User: A glutamate on a helix, flanked by hydrophobic side chains, marks this site on a polyketide biosynthesis acyl carrier protein from Actinomycetes.

The target is: MNQVEQAVRAAIVEILPDLPAAEITRDKSLRDLGADSVDRVEIISLLLHRLERAEPISNFAHIPDIGALIEHLSRGNS

The starting nanobody is: QVQLQESGGGLVQAGGSLRLSCAASGSISNIKIAGWYRQAPGKQREFVAISTPRIIRYAGSVKGRFTISRDNAKNTVYLQMNSLEPEDTAVYYCNVLDGEQFYWGQGTQVTVSA

This is the structural model for those sequences.
């Protein structure tokens, strides 16, 4: 498990602290995990901060699931 | 549906202060998420600040100098900018989330002279 995946899992649990870690699988979206639109923005904001990225949160609007989110952040693109 | 109008930009000397305002109108009831971004000529638009119910976060380059705030009674978002530096020169844009859509303003110019 790479550093990006670990950061993604940590950010989700921080914003959704009642979510069991086992529910976080690559095929699920943040919406599937119960994140509303505000929660999703907060999760992405934490990730961008912790991974030192300056890209706009709107770049993440079309990412369909956690696997795609990890792949996007793993490419090092902004 | 939602219209954003930035104001408060202008010319200021280094070390000075400006307060930007972003007034929201239209079919918006309550601003929960608002942010400020900026774009200098020839550069990409970059993050400045975001305010959510749980989180207020700033770009490292502005932390300690800029403060985002909201007045929900006026549907207005503010960016207080202190200790301005020439590197802060840019067009500043606000955005807000309403429902599932982000809305952007047209921007206000901030110019900081040495």
């Amino acid at each position: 498990m790479n550093q990006v995946e670990q950061a993604v899992r940590a950010a989700i649990v921080e914003i959704l602290p009642d979510l069991p870690a086992a529910e976080i699988t690559r095929d699920k979206s943040l919406r599937d995990l119960g994140a509303d639109s505000v929660d999703r923005v907060e999760i992405i904001s934490l990730l961008l901060h912790r991974l030192e990225r300056a890209e706009p949160i709107s770049n993440f609007a079309h990412i369909p699931d956690i696997g795609a989110l990890i792949e996007h952040l793993s490419r090092g693109n902004s | 549906q939602v219209q954003l109008q930035e104001s408060g930009g202008g010319l200021v000397q280094a070390g000075g202060s400006l307060r930007l305002s972003c007034a929201a109108s239209g079919s918006i009831s309550n601003i929960k998420i608002a942010g400020w971004y900026r774009q200098a000529p020839g550069k990409q638009r970059e993050f400045v600040a975001i305010s959510t119910p749980r989180i207020i976060r700033y770009a490292g380059s502005v932390k300690g100098r800029f403060t985002i705030s909201r007045d929900n009674a006026k549907n207005t978002v503010y960016l207080q900018m202190n200790s301005l530096e020439p590197e802060d020169t840019a067009v500043y844009y606000c955005n807000v989330l309403d429902g599932e859509q982000f809305y952007w303003g047209q921007g206000t110019q901030v110019t900081v002279s040495a």

Numbering runs sequentially along each chain, without an antibody scheme. How do the two meet?

Expert: Every structure here is modelled, and every binding verdict is a prediction drawn from that model, not a measurement. The glutamate is the target's E42. The binder's CDR2 loop covers it and reaches L46 and H49, CDR1 rests on the target's V38 and V41, and CDR3 meets its S37, R40 and I57. Each mutant is built on and compared with the reference, the best design so far.

User: Suppose the binder takes P to I at position 53, R to T at 54 and R to G at 57. What happens?

Expert: Binding would probably weaken greatly, and no reliable pose emerges. The binder's P53 rests on the target's V38, R54 forms salt bridges with D39 and E42, and R57 lies against L46 and H49. Losing charge pairing and packing together may explain it.

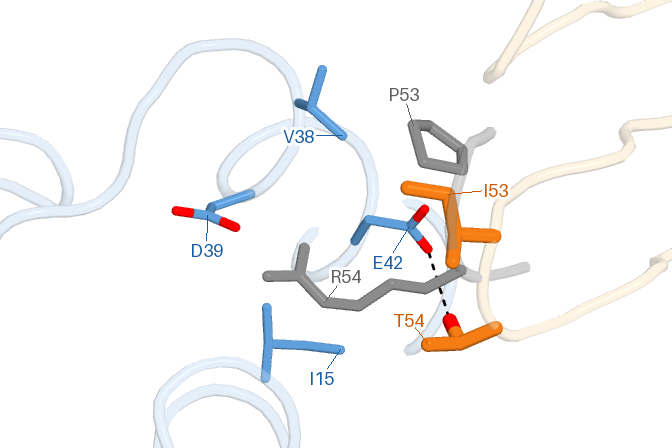
R to T at 54 and P to I at 53 near target V38, D39 and E42, with old side chains gray, new ones orange and target residues blue. These views use one predicted model apiece and draw its polar contacts as dashes; some don't hold up in repeat predictions, and the text doesn't count them.

User: Verdict on L to Y at position 97 with E to S at 100?

Expert: Detrimental, by prediction, with an uncertain pose. The binder's L97 touches the target's S37, and E100 pairs with its R40. Serine cannot supply that charge, and tyrosine may be too bulky.

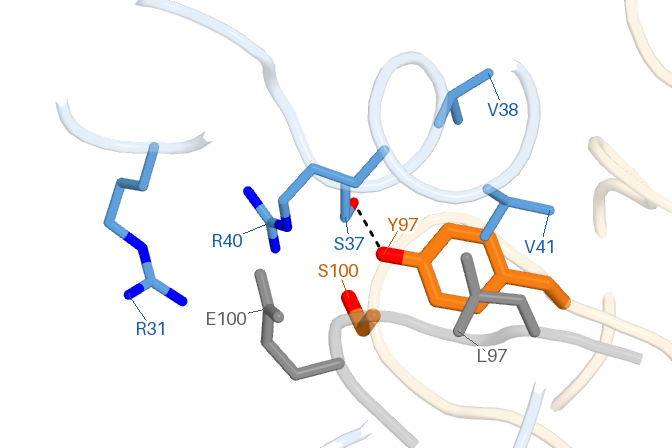
L to Y at 97 and E to S at 100 near target S37 and R40.

User: Is it bad news to combine T to D at position 52, R to Y at 57 and E to D at 100?

Expert: Yes, very bad news for predicted binding, and the model cannot place the binder confidently. Its T52 hydrogen-bonds to the target's E42, so aspartate would put like charges together, a plausible but unisolated cause.

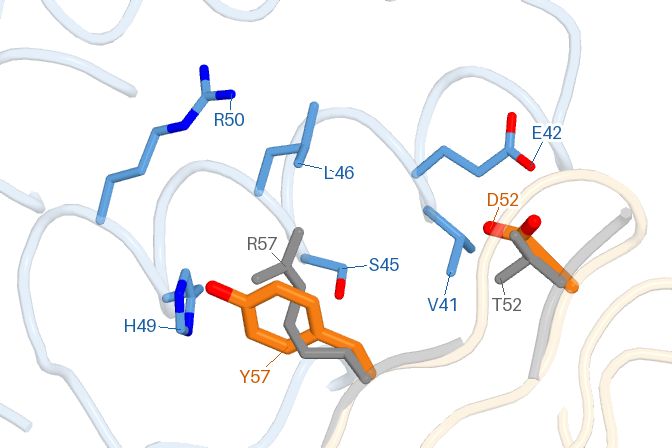
R to Y at 57 and T to D at 52, laid onto the reference pose, near target E42, L46 and H49.

User: Is binding diminished with R to N at position 54, R to K at 57 and L to V at 97?

Expert: Yes, sharply diminished in the prediction, with no dependable pose. Lysine keeps the charge at binder position 57, but asparagine at 54 cannot form salt bridges with the target's D39 and E42, which may matter more.

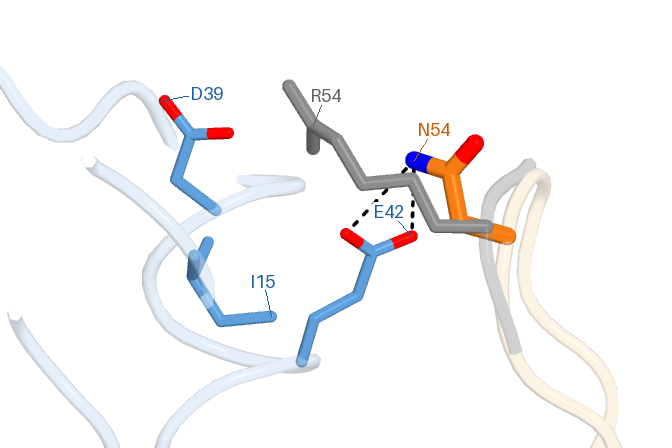
R to N at 54 near target I15, D39 and E42.

User: In what direction, if any, do I to Y at position 50 and I to V at 55 move binding?

Expert: Downward, the model predicts, leaving the pose unresolved. The binder's I50 only grazes the target's V41, S45 and I57, so tyrosine may lack room. Valine may shorten position 55's reach toward the target's E42 and L46.

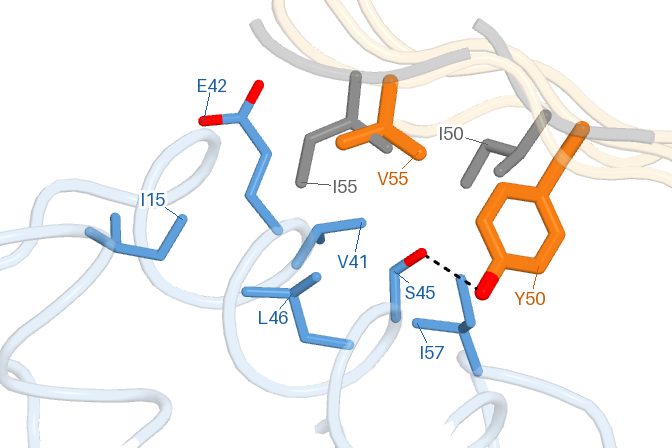
I to Y at 50 and I to V at 55 near target V41, E42, L46 and I57.

User: Do I to H at position 33, R to I at 57 and F to E at 102 disrupt association?

Expert: Yes, predicted association is severely disrupted, and no convincing pose remains. The binder's I33 and F102 cover the target's V38, V41 and I57, a hydrophobic surface that probably suits histidine and glutamate poorly.

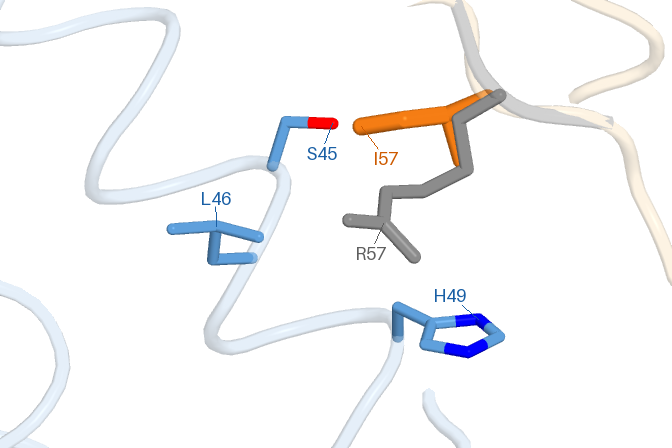
R to I at 57, laid onto the reference pose, near target S45, L46 and H49.

User: Suppose we introduce T to S at position 52, R to F at 57 and F to Y at 102. What follows?

Expert: Probably little change in binding. The binder's S52 keeps the hydrogen bond to the target's E42. F57 gives up the one to target H49 but packs against S45, L46 and H49, while Y102 keeps target I57 and loses V41. Arginine at 57 thus looks dispensable.

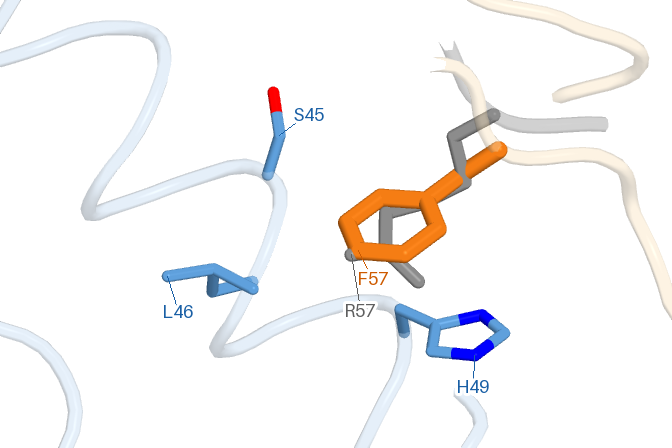
R to F at 57 near target S45, L46 and H49.

User: Verdict on I to V at position 33 with R to M at 57?

Expert: Beneficial, as predicted, so this becomes the reference. The binder's V33 still covers the target's V38 and V41. M57 lies on the target's L46 and H49 without arginine's hydrogen bond. A flexible, uncharged chain may suit that patch, though neither substitution can be credited alone.

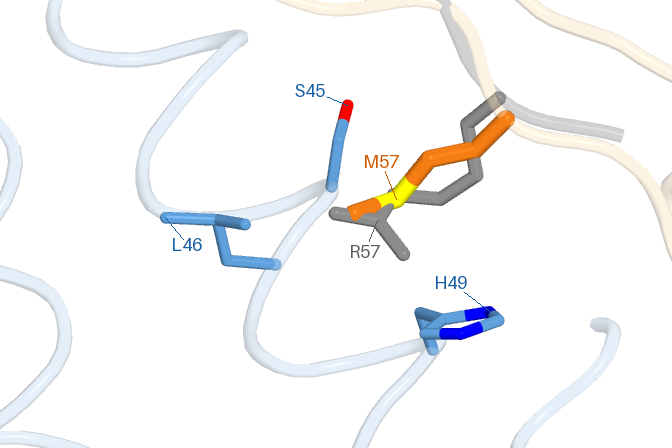
R to M at 57 near target S45, L46 and H49.

User: Are G to A at position 99 and E to D at 100 bad news?

Expert: Neither good nor bad in the model. The binder's position 99 loses its backbone hydrogen bond to the target's S37, but D100 makes one there, perhaps compensating. Aspartate keeps the salt bridge to target R40, while dropping the one this reference also makes to R31.

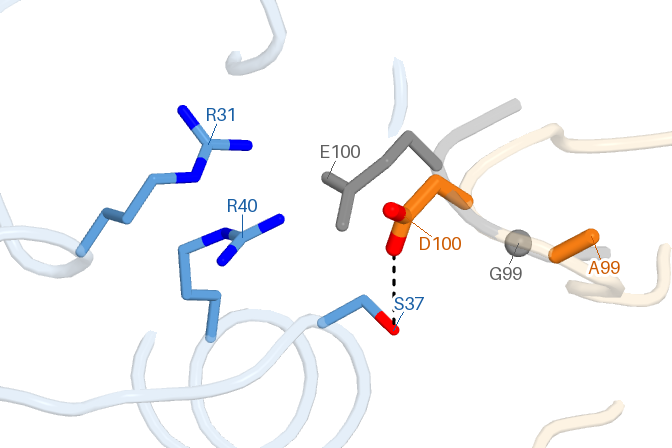
E to D at 100 and G to A at 99 near target R31, S37 and R40.

User: Is binding diminished by V to I at position 33, P to S at 53 and Y to V at 58?

Expert: Yes, greatly, by prediction, and the pose is uncertain. The binder's Y58 merely brushes the target's H49, and I33 already worked in the starting pose. Suspicion falls on losing P53, which touches target V38 and may stiffen CDR2.

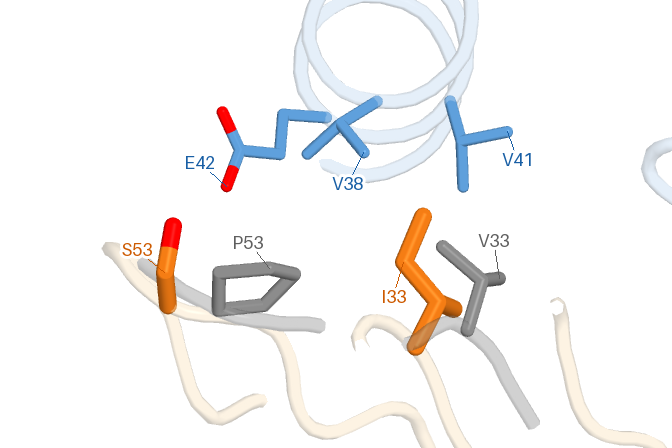
V to I at 33 and P to S at 53 near target V38 and V41.

User: Which way, if any, do V to I at position 33 and L to G at 97 move binding?

Expert: Steeply downward in the model. The binder's I33 keeps the target's V38 and V41, but G97 loses S37. The pose shifts, detaching binder Y37 from target P56 and I57, and breaking binder F47's backbone bond to target A54. Leucine may help seat the whole binder.

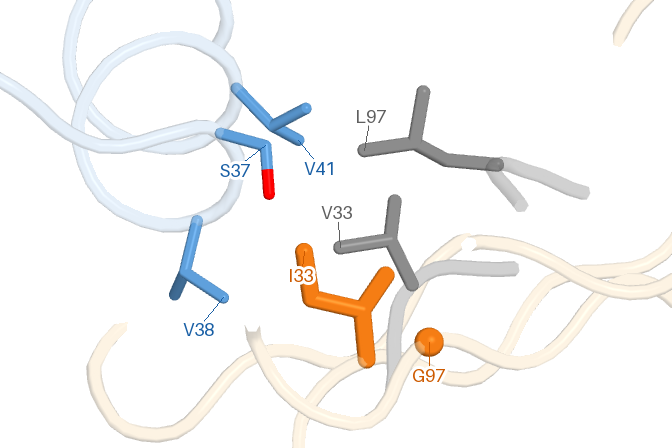
V to I at 33 and L to G at 97 near target S37, V38 and V41.

User: Do I to P at position 55, Y to F at 58 and L to Y at 97 disrupt association?

Expert: Yes, severely in the prediction, with no trustworthy pose. Proline may distort CDR2 where the binder's I55 meets the target's E42 and L46, and tyrosine again replaces the leucine beside target S37.

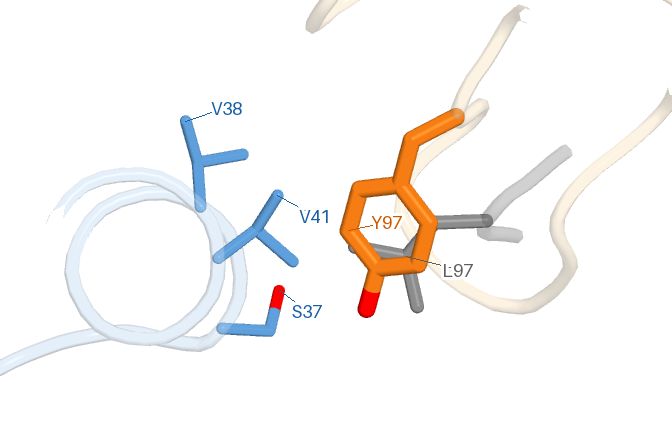
L to Y at 97 near target S37, V38 and V41.

User: Suppose the substitutions are I to V at position 50, N to R at 95 and G to I at 99. What happens?

Expert: Binding would likely fall a long way, and the placement is unreliable. In the reference, binder I50 touches target I57, G99 bonds to target S37, and N95 has no lasting contact. Bulk at 95 or 99 might disturb CDR3, but the contacts cannot say.

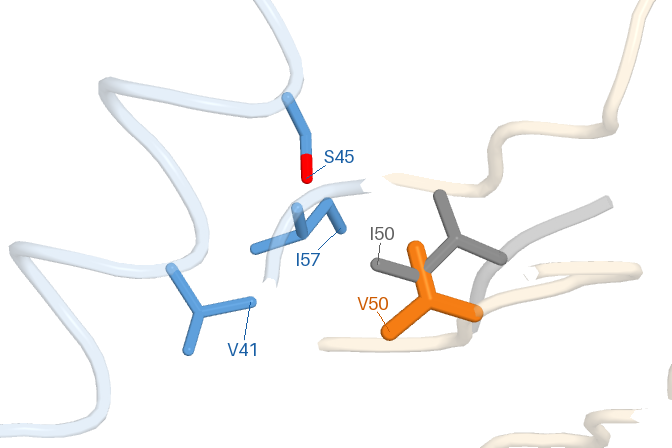
I to V at 50 near target V41, S45 and I57.

User: Verdict on M to L at position 57 with D to L at 98?

Expert: Neutral, by prediction. The binder's L57 keeps the target's H49 and trades L46 for S45, while position 98 stays clear of the target. Nearby, binder E100 replaces G99 in bonding to target S37 and releases R31. These exchanges appear to balance.

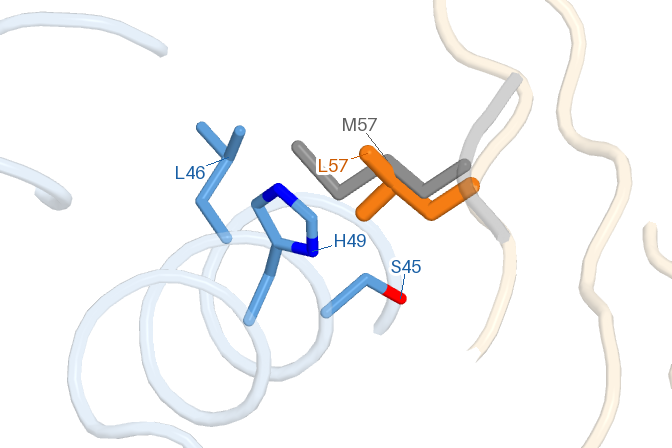
M to L at 57 near target S45, L46 and H49.

User: Is it bad news to make T to W at position 52, L to R at 97 and E to Q at 100?

Expert: Yes, the prediction is far worse, without a credible pose. On the binder, tryptophan probably crowds threonine's place against target E42, arginine brings charge near the hydrophobic patch, and glutamine forfeits the salt bridges to target R31 and R40.

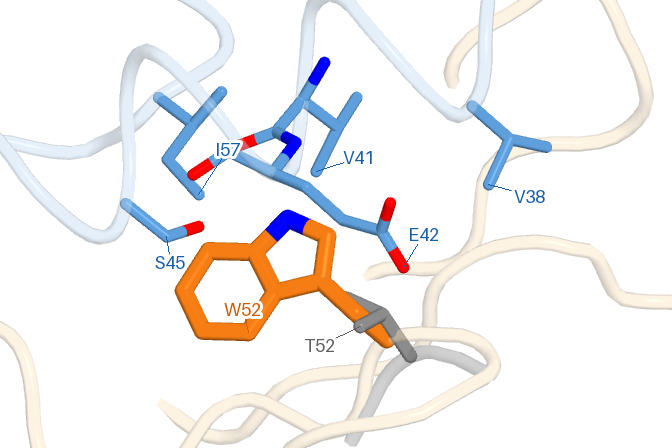
T to W at 52, laid onto the reference pose, near target V41, E42 and S45.

User: Is binding diminished with I to L at position 55, D to I at 98 and F to L at 102?

Expert: No, it is predicted to be enhanced, and this mutant becomes the reference. The binder's L55 keeps target E42 and L46, L102 keeps target I57 and S58 but leaves V41, and I98 makes no stable contact. Binder M57 gains target S45 and L97 gains V38, although the links to target S37 from G99 and to R31 from E100 disappear. Better overall packing may be responsible.

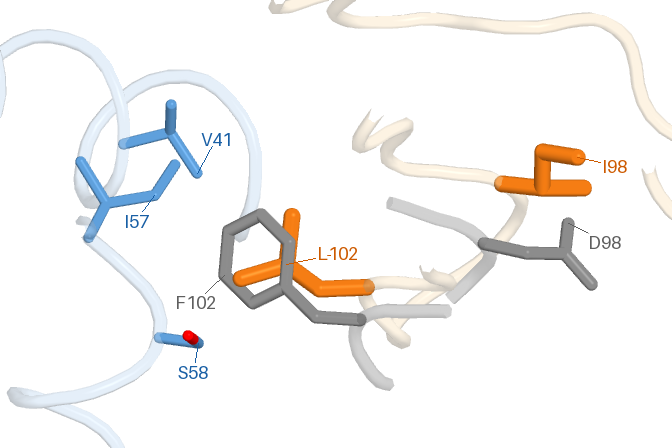
F to L at 102 and D to I at 98 near target V41, I57 and S58.

User: In what direction, if any, do N to I at position 30, T to S at 52 and Q to S at 101 move binding?

Expert: Downward, as modelled. Binder positions 30 and 101 stay off the target, and S52 still bonds to its E42, so local contacts explain little. Farther away, binder F47 loses target A54, perhaps outweighing a new hydrogen bond from binder W104 to target S58.

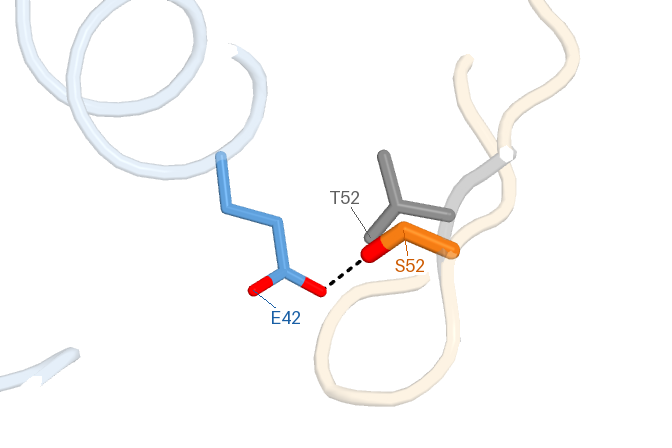
T to S at 52 beside target E42.

User: Do I to G at position 28, N to I at 30 and L to Y at 55 disrupt association?

Expert: No, predicted association is promoted, making this the reference. The binder's Y55 preserves packing on the target's E42 and L46, and adds hydrogen bonds to their backbone and to S45. Binder G99 also regains target S37. Positions 28 and 30 make no lasting contact, so tyrosine is the likeliest contributor, though it is not tested alone.

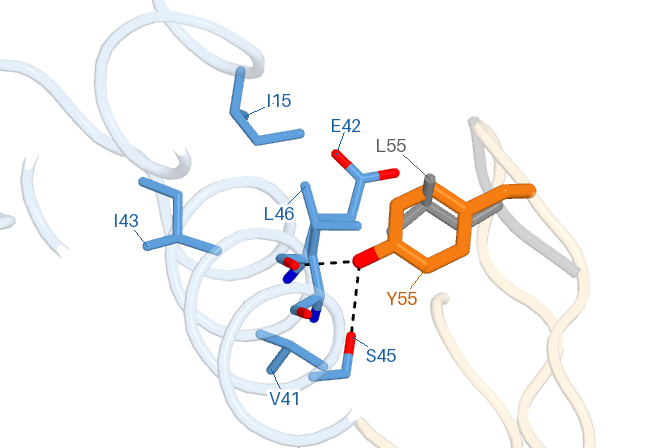
L to Y at 55 near target E42, S45 and L46.

User: Suppose we make V to I at position 33, Y to L at 55 and L to P at 97. What happens?

Expert: Binding would probably weaken greatly. The binder's I33 keeps its contacts, but L55 lacks tyrosine's hydrogen bonds, and P97 retains only target V41, losing S37 and V38. Binder K32 also leaves target V38, and W104 leaves S58. Several losses probably add up.

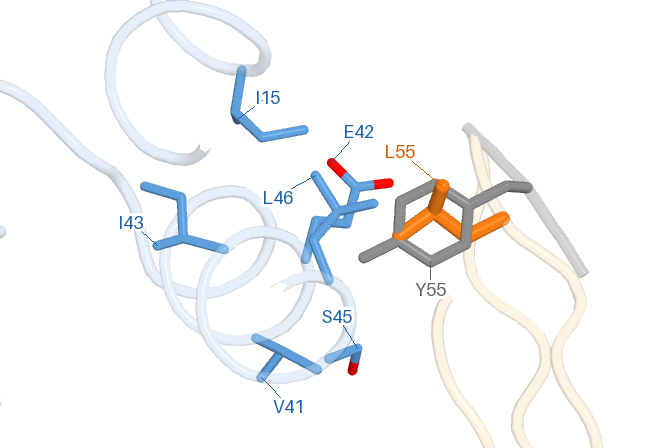
Y to L at 55 near target E42, S45 and L46.

User: Which design comes out best?

Expert: The reference that introduces Y55, which has a confidently modelled interface and far better predicted binding than the start. It also carries G28, I30, V33, M57, I98 and L102.

Its sequence is: QVQLQESGGGLVQAGGSLRLSCAASGSGSIIKVAGWYRQAPGKQREFVAISTPRYIMYAGSVKGRFTISRDNAKNTVYLQMNSLEPEDTAVYYCNVLIGEQLYWGQGTQVTVSA

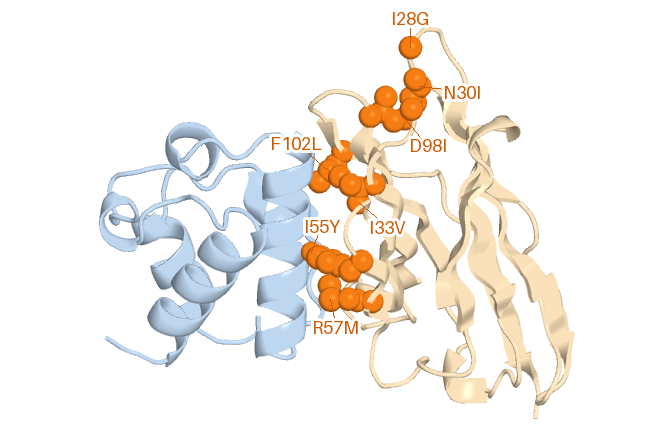
The final complex, with the target pale blue, the binder pale orange and side chains that differ from the start as orange spheres.

User: What does this target want from a binder?

Expert: The predictions favor surrounding the target's E42 with a small hydroxyl side chain at binder position 52, arginine at 54, which also pairs with target D39, and tyrosine at 55 for both packing and hydrogen bonds.

They favor binder V33, P53 and L97 over the target's V38 and V41, methionine or leucine at 57 near target H49, and leucine at 102 against target I57 and S58. An acid at binder position 100 answers target R40, while the framework's Y37, R45, F47 and W104 hold the target's stretch from A54 to S58.

They argue against acidic or bulky residues at binder position 52, charge on the hydrophobic patch, and replacing R54 or L97. Because substitutions always come in groups, these single-position preferences remain inferences.